# A nanobody against a bacterial carrier domain-containing protein

The starting design is a nanobody (VHH) that sits across a patch of helix and loop on a bacterial carrier domain-containing protein, using its framework as well as its CDR loops. All structures and binding effects here are computed, not measured, and may be mistaken. Residues are numbered sequentially along each chain, not by an antibody scheme.

Target, possibly a single domain: MDAPELDSYIRRKFAEHAEVPEDELFQSGVTLADVVGRSPRMTNSIDLMESFARTANSLRKDHGIRVRLPALPLDTPLTEVVALFLAECERQQPGAVA

Starting nanobody: QVQLQESGGGLVQAGGSLRLSCAVSGSISSFYSMGWYRQAPGKQREFVASIHNDGSTVYRDSVKGRFTISRDNAKNTVYLQMNSLKPEDTAVYYCNALYIYGGGGLSLIKYWGQGTQVTVSS

Co-folded model of the target and the binder:
Amino acid sequence: MDAPELDSYIRRKFAEHAEVPEDELFQSGVTLADVVGRSPRMTNSIDLMESFARTANSLRKDHGIRVRLPALPLDTPLTEVVALFLAECERQQPGAVA
Amino acid sequence: QVQLQESGGGLVQAGGSLRLSCAVSGSISSFYSMGWYRQAPGKQREFVASIHNDGSTVYRDSVKGRFTISRDNAKNTVYLQMNSLKPEDTAVYYCNALYIYGGGGLSLIKYWGQGTQVTVSS
């Protein structure tokens, strides 16, 4: 998958697992803490981490990409987190240039 | 235990205005953010507006220019001024608050109010 396709996939899958519409998540200034605020299901940071884990599992199942993210402060912008996720996915893809 | 209590809902004609209040049993200056959400019958709860501790605000596109979120730290209250109301604004309105704590800013508590009904007649 090229980078725009991966970015689109990650955003869609994370929104799906967070149970928040994509357009409510990817507004300017939205942080990880705000994801928890907007999700009808999430009550704490563990629920947030679960949604990232489910997104990583979707990438493994659908594209064979295995990724993990470090723990990040909850005031980190969501777009920055997705960018880190995308960069790690690109490093882990089969056939990636070293 | 932190409690949130919404008030100010009611019945209003289209084009009218209401101001919602969310009173907090605690200092609102301690919260990372506070926000307003709404849920119409048979629909999912949706985001309306939020105000962060730095004063920045975010609005749902369909309410921009009509709704204003604000806070009064001395009264521990967040407001939603709703102008030019439309029938599609009819819903139960909920406030919430987010508190970030713990080392490295890795922990969060979310609090919800019980809701206040807003009904906009055509």

In the nanobody's framework, Tyr37 hydrogen-bonds to the backbone of target Gly37 and Arg38, and Arg60 forms a salt bridge with target Glu24. Tyr32 of CDR1 and His52 of CDR2 hydrogen-bond to target Thr31 and Asp34, respectively. CDR3 lays Leu98, Ile100 and Leu108 over a nonpolar surface that includes target Ala33, Val36 and Leu74, while its Lys110 bonds to the backbone of target Val36, Ser39 and Met42.

Each mutant is made from the running best and compared with it.

## N96Q and L106F

With N96Q and L106F in CDR3, the modelled interface improves. Gln96 keeps asparagine's hydrogen bond to the backbone of target Gly37 and also rests against that residue, plausibly through its extra methylene. Phe106 retains the backbone bond to target Ser45 and contact with Ala71, but not Leu72. Either substitution could be responsible, and both enter the running best.

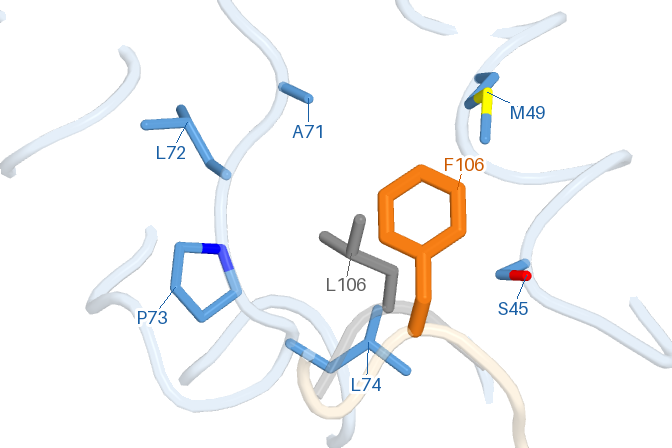
L106F beside target Ser45, Ala71 and Leu72, with the old side chain in gray, the new one in orange and target residues in blue. Each close-up shows one of several predicted models, with close polar atoms joined by dashes; the description keeps to bonds found in a majority of the models.

## Y32F and Q96I

Predicted binding is far weaker with Y32F and Q96I. The mutant cannot be placed reliably, so its contacts are unknown. Both substitutions remove a polar group, from residues that bonded to target Thr31 and Gly37, which may explain the loss.

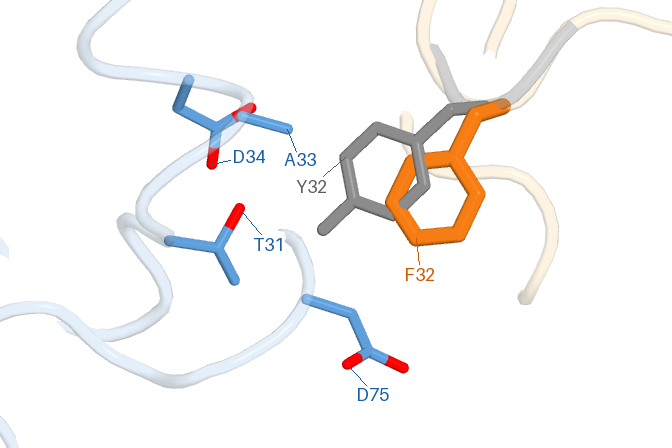
Y32F laid onto the earlier design's pose, near target Thr31, Ala33 and Asp75.

## F106H and K110Q

The pair F106H and K110Q is disfavored by the calculation. His106 adds contact with target Leu72 and Pro73, including a hydrogen bond to the Leu72 backbone. Gln110 bonds to the backbone of target Met42 and Thr43 but gives up lysine's bonds to Val36 and Ser39. A neutral amide probably serves this cluster of carbonyls less well than an ammonium group.

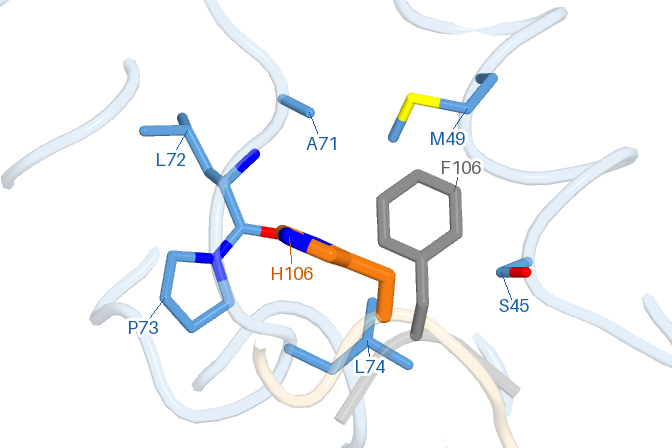
F106H with target Ser45, Ala71, Leu72 and Pro73.

## S33N and G105Y

Predicted affinity falls with S33N and G105Y. In CDR1, Asn33 bonds to target Asp34, which serine only grazed. In CDR3, Tyr105 lies against target Leu72 and Pro73, but glycine's main-chain bond to target Leu74 disappears. The added surface may not repay that loss.

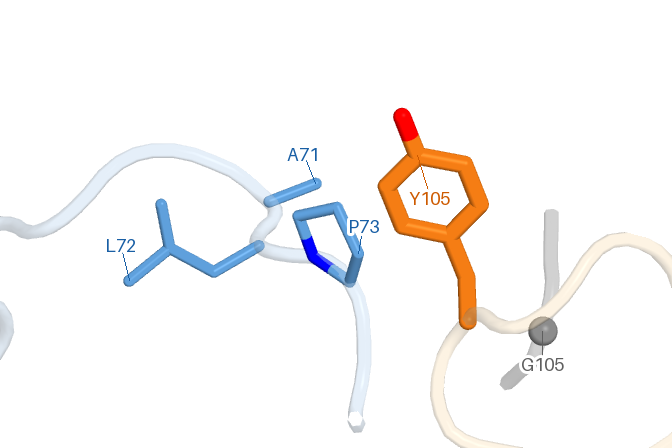
G105Y with target Ala71, Leu72 and Pro73.

## H52Y and F106I

Combining H52Y with F106I is predicted to be neutral. Tyr52 reproduces histidine's hydrogen bond and contact with target Asp34. Ile106 leaves target Ala71 but keeps its backbone bond to Ser45, suggesting that the ring is dispensable. Nanobody Tyr59 loses a backbone bond to target Gln27. The running best is unchanged.

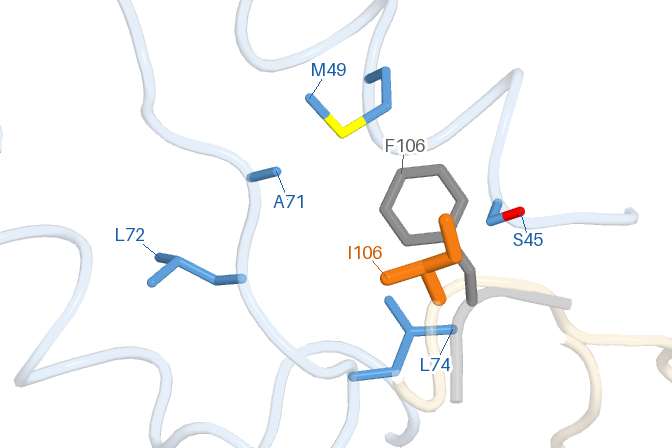
F106I with target Ser45, Ala71 and Leu72.

## Q96N and G104D

The mutant carrying Q96N and G104D is strongly disfavored by the calculation, and no dependable pose emerges. Asn96 already bonded to target Gly37 in the starting design, and Gly104 only brushed target Pro73, so the earlier contacts do not explain so large a drop.

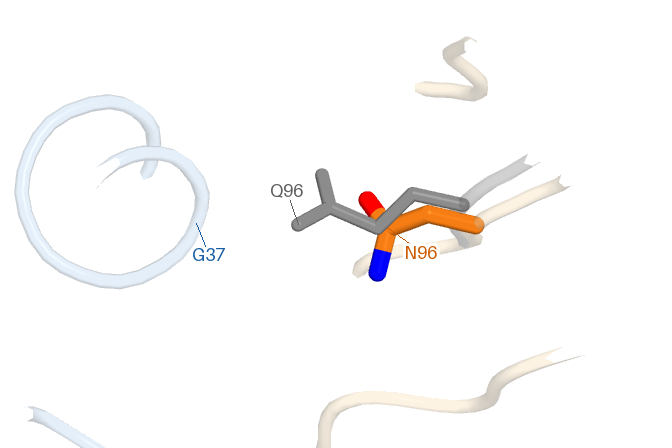
Q96N beside target Gly37.

## S33N and Y99D

Predicted binding is stronger with S33N and Y99D. Asn33 only skims target Ala33 and Asp34, and CDR3 position 99 has no steady contact before or after. Elsewhere, nanobody Leu98 gains contact with target Ala33 and Lys110 adds a main-chain bond to target Thr43, while Tyr32 lets go of target Thr31 and Ala33. The benefit appears indirect, perhaps a resettling of the loops. Both substitutions join the running best.

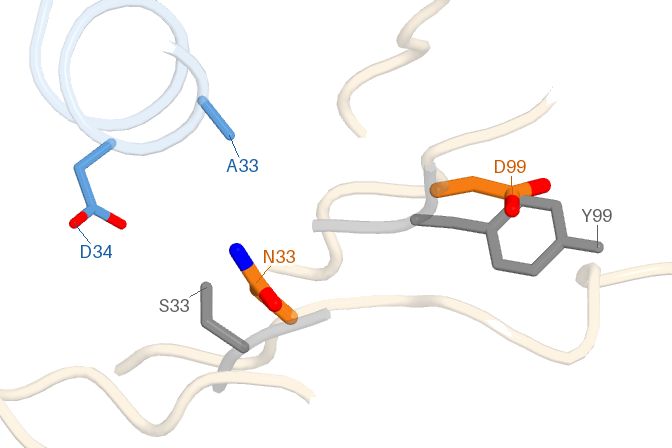
S33N and Y99D, with target Ala33 and Asp34.

## Q96N, G105L and F106L

The modelled interface deteriorates sharply with Q96N, G105L and F106L. Asn96 still bonds to target Gly37, but positions 105 and 106 lose their backbone bonds to target Leu74 and Ser45, and both leucines make only glancing contact. Since the starting design accommodated Asn96 and Leu106, suspicion falls on replacing the flexible glycine, though that change is not isolated.

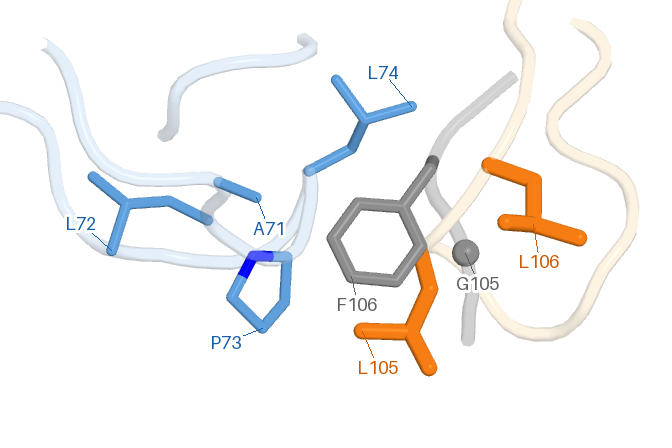
F106L and G105L along target Ala71, Leu72, Pro73 and Leu74.

## F106W and K110I

Together, F106W and K110I are predicted to be highly deleterious. Trp106 keeps the backbone bond to target Ser45 but loses phenylalanine's contacts with Ala71, Leu72 and Pro73. Ile110 touches target Val36, yet its hydrocarbon side chain cannot donate hydrogen bonds, and lysine's whole network vanishes. Nanobody Tyr37 also loses its bond to target Arg38.

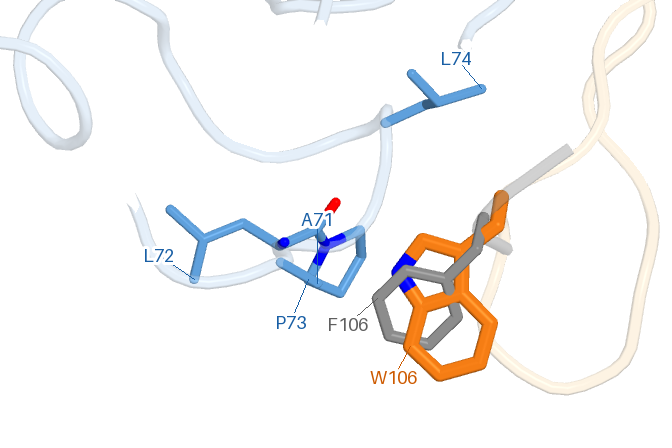
F106W with target Ala71, Leu72 and Pro73.

## Q96N, G104D and F106I

Predicted affinity rises with Q96N, G104D and F106I. Asn96 and Ile106 keep their hydrogen bonds to target Gly37 and Ser45 while shedding other contacts, and Asp104 has no steady partner. The gains lie elsewhere: nanobody Leu98 reaches target Val36, Leu108 meets target Asn44, and the Phe47 backbone bonds to target Glu24.

Q96N and G104D fared badly earlier, without Asn33, Asp99 and Ile106, so their effect evidently depends on context. This mutant becomes the running best.

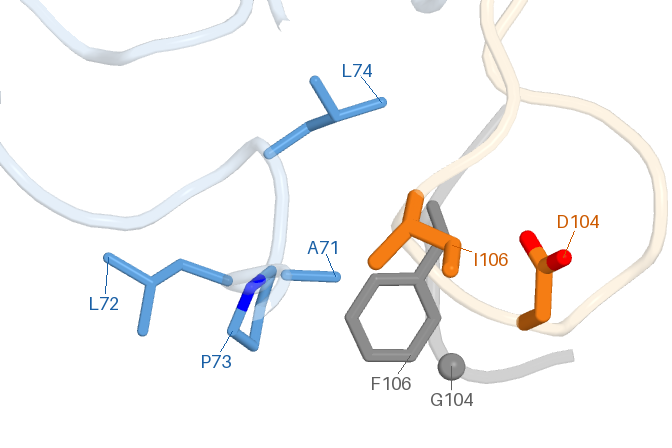
F106I and G104D, with target Ala71, Leu72, Pro73 and Leu74.

## N33S and L108V

Introducing N33S and L108V makes predicted binding much weaker. Ser33 remains marginal, and nanobody Tyr32 regains its bond to target Thr31. Val108 still touches target Ala33 and Val36, but loses leucine's contacts with Asn44 and Leu74 and its backbone bonds to Ser45. Nanobody Asn96 also releases target Gly37. Valine may be too short to span this surface.

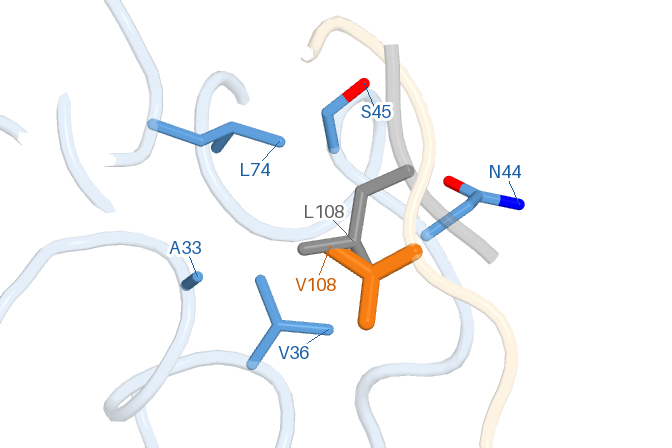
L108V among target Ala33, Val36, Asn44, Ser45 and Leu74.

## V58F, G105L and L108V

With V58F, G105L and L108V, the modelled interface deteriorates. In CDR2, Phe58 trades contact with target Gln27 for Val30, and nanobody Phe47 and Tyr59 lose their backbone bonds. Leu105 preserves the bond to target Leu74, so glycine is not strictly required for it. Val108 holds target Ser45 this time but misses Ala33 and Asn44, again covering less than leucine.

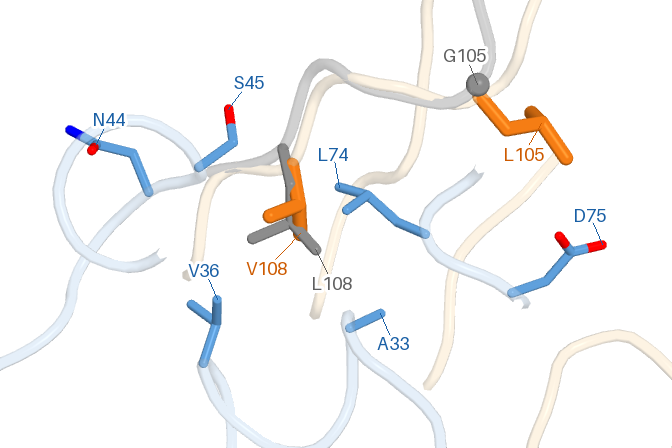
L108V and G105L, with target Val36, Ser45 and Leu74.

## N96K and G105D

Predicted affinity falls steeply with N96K and G105D, and the calculation finds no trustworthy arrangement. Both substitutions put larger, charged residues at positions that bonded to the backbone of target Gly37 and Leu74. Crowding or the cost of burying a charge could be responsible.

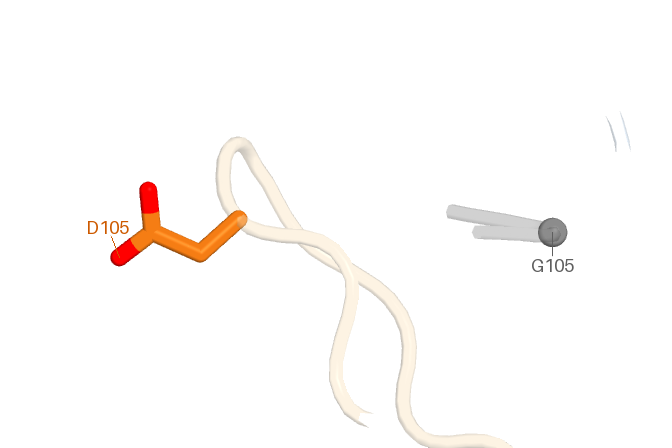
G105D laid onto the earlier design's pose, with no target residue near enough to be drawn.

## N33D and D104G

The substitutions N33D and D104G are predicted to be strongly deleterious. Asp33 places a negative charge near target Asp34, where repulsion is likely. Gly104 makes only slight contact with target Pro73 and Leu74, and its neighbor Ile106 loses the bond to target Ser45. The charge clash is a plausible cause, but the CDR3 change may contribute.

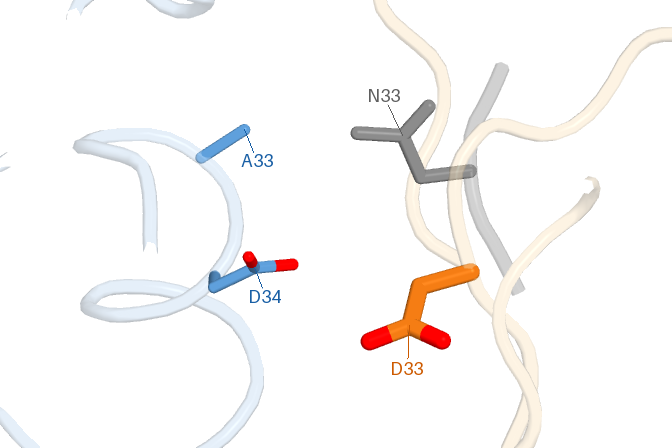
N33D beside target Ala33 and Asp34.

## N33T, V58T and L108F

The calculation heavily disfavors N33T, V58T and L108F in combination. Thr33 has no steady contact, and Thr58 gives up valine's hold on target Gln27 and Gly29. Phe108 reaches further, to target Thr43 and Leu48, but loses Ala33 and the backbone bonds to Ser45. The bulky ring may push the CDR3 main chain out of register.

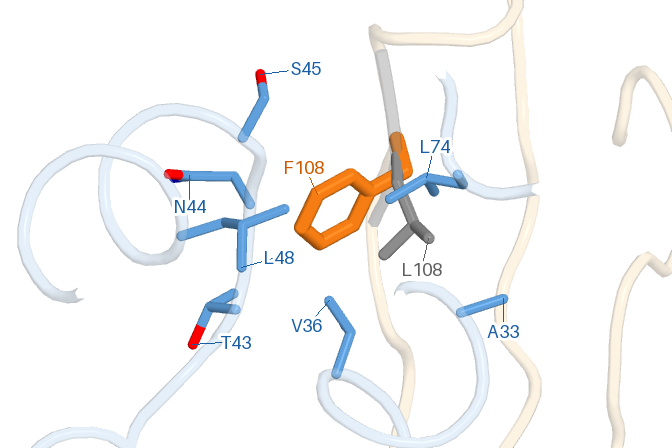
L108F among target Val36, Thr43, Ser45, Leu48 and Leu74.

## D99P and L108V

Predicted binding is weaker with D99P and L108V. Pro99, like aspartate, has no lasting target contact, though it may constrain CDR3. Val108 keeps the bonds to target Ser45 and touches Leu74, but loses Ala33, Val36 and Asn44. A new bond from nanobody Asn33 to target Asp34 apparently does not compensate.

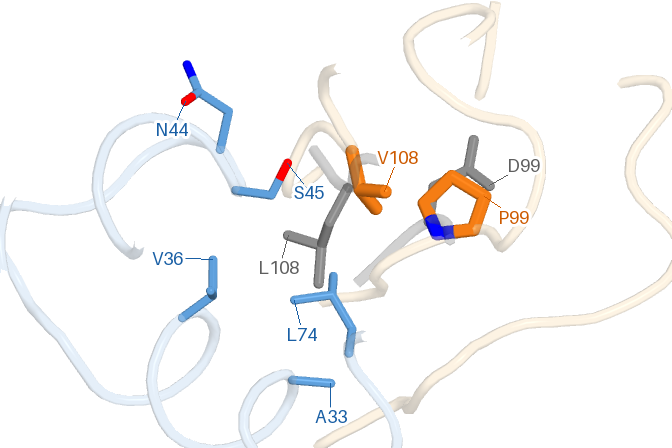
L108V and D99P, with target Ala33, Val36, Ser45 and Leu74.

## V58L and L108E

The modelled interface deteriorates greatly with V58L and L108E. The pose shifts, neither new residue holds a steady contact, and hydrogen bonds to target Glu24, Gln27 and Gly37 disappear. A carboxylate is probably a poor match for the largely nonpolar site that leucine filled.

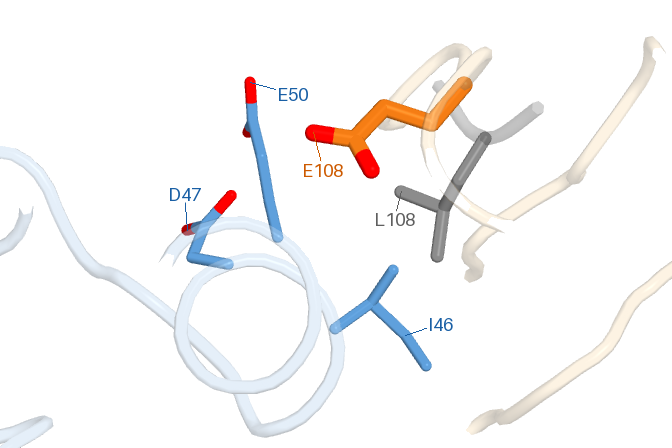
L108E, with the old binder laid onto the new pose, near target Ile46, Asp47 and Glu50.

## What the target asks of a binder

The best design overall is the one obtained with Q96N, G104D and F106I. It differs from the start by S33N, Y99D, G104D and L106I, since position 96 has returned to asparagine. Its interface is modelled with confidence, and its predicted binding is far stronger than the starting design's.

Final nanobody: QVQLQESGGGLVQAGGSLRLSCAVSGSISSFYNMGWYRQAPGKQREFVASIHNDGSTVYRDSVKGRFTISRDNAKNTVYLQMNSLKPEDTAVYYCNALDIYGGDGISLIKYWGQGTQVTVSS

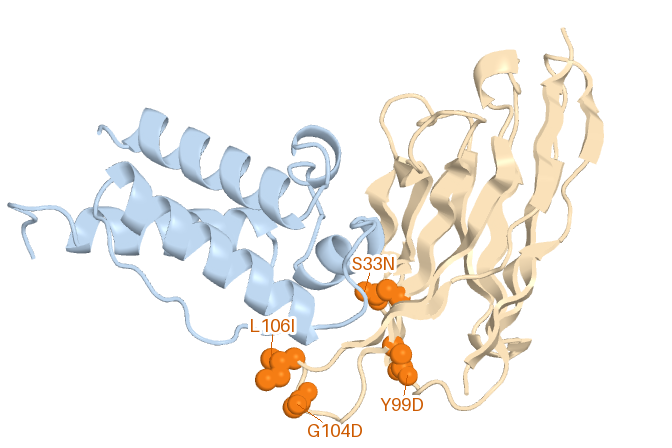
The final complex, with the target in pale blue, the binder in pale orange and side chains that differ from the start as orange spheres.

Every mutant combines substitutions, so preferences at single positions are inferences. The predictions favor nonpolar nanobody side chains at 98, 100 and 108 over target Ala33, Val36 and Leu74, with leucine at 108 preferred to smaller, aromatic or acidic residues. They favor Lys110 against the target backbone at Val36, Ser39 and Met42, and an amide at 96 beside target Gly37.

The main chain of nanobody residues 105, 106 and 108 bonds to target Leu74 and Ser45. Glycine is preferred at 105, whereas 106 accepts leucine, phenylalanine or isoleucine. Beyond CDR3, the favored designs keep Tyr37 and Phe47 against target Arg38, Arg60 paired with target Glu24, a hydrogen-bonding ring at 52 facing target Asp34, and valine at 58.

The predictions argue against an acid at nanobody position 33, next to target Asp34, and against gaining side-chain surface at the expense of backbone hydrogen bonds.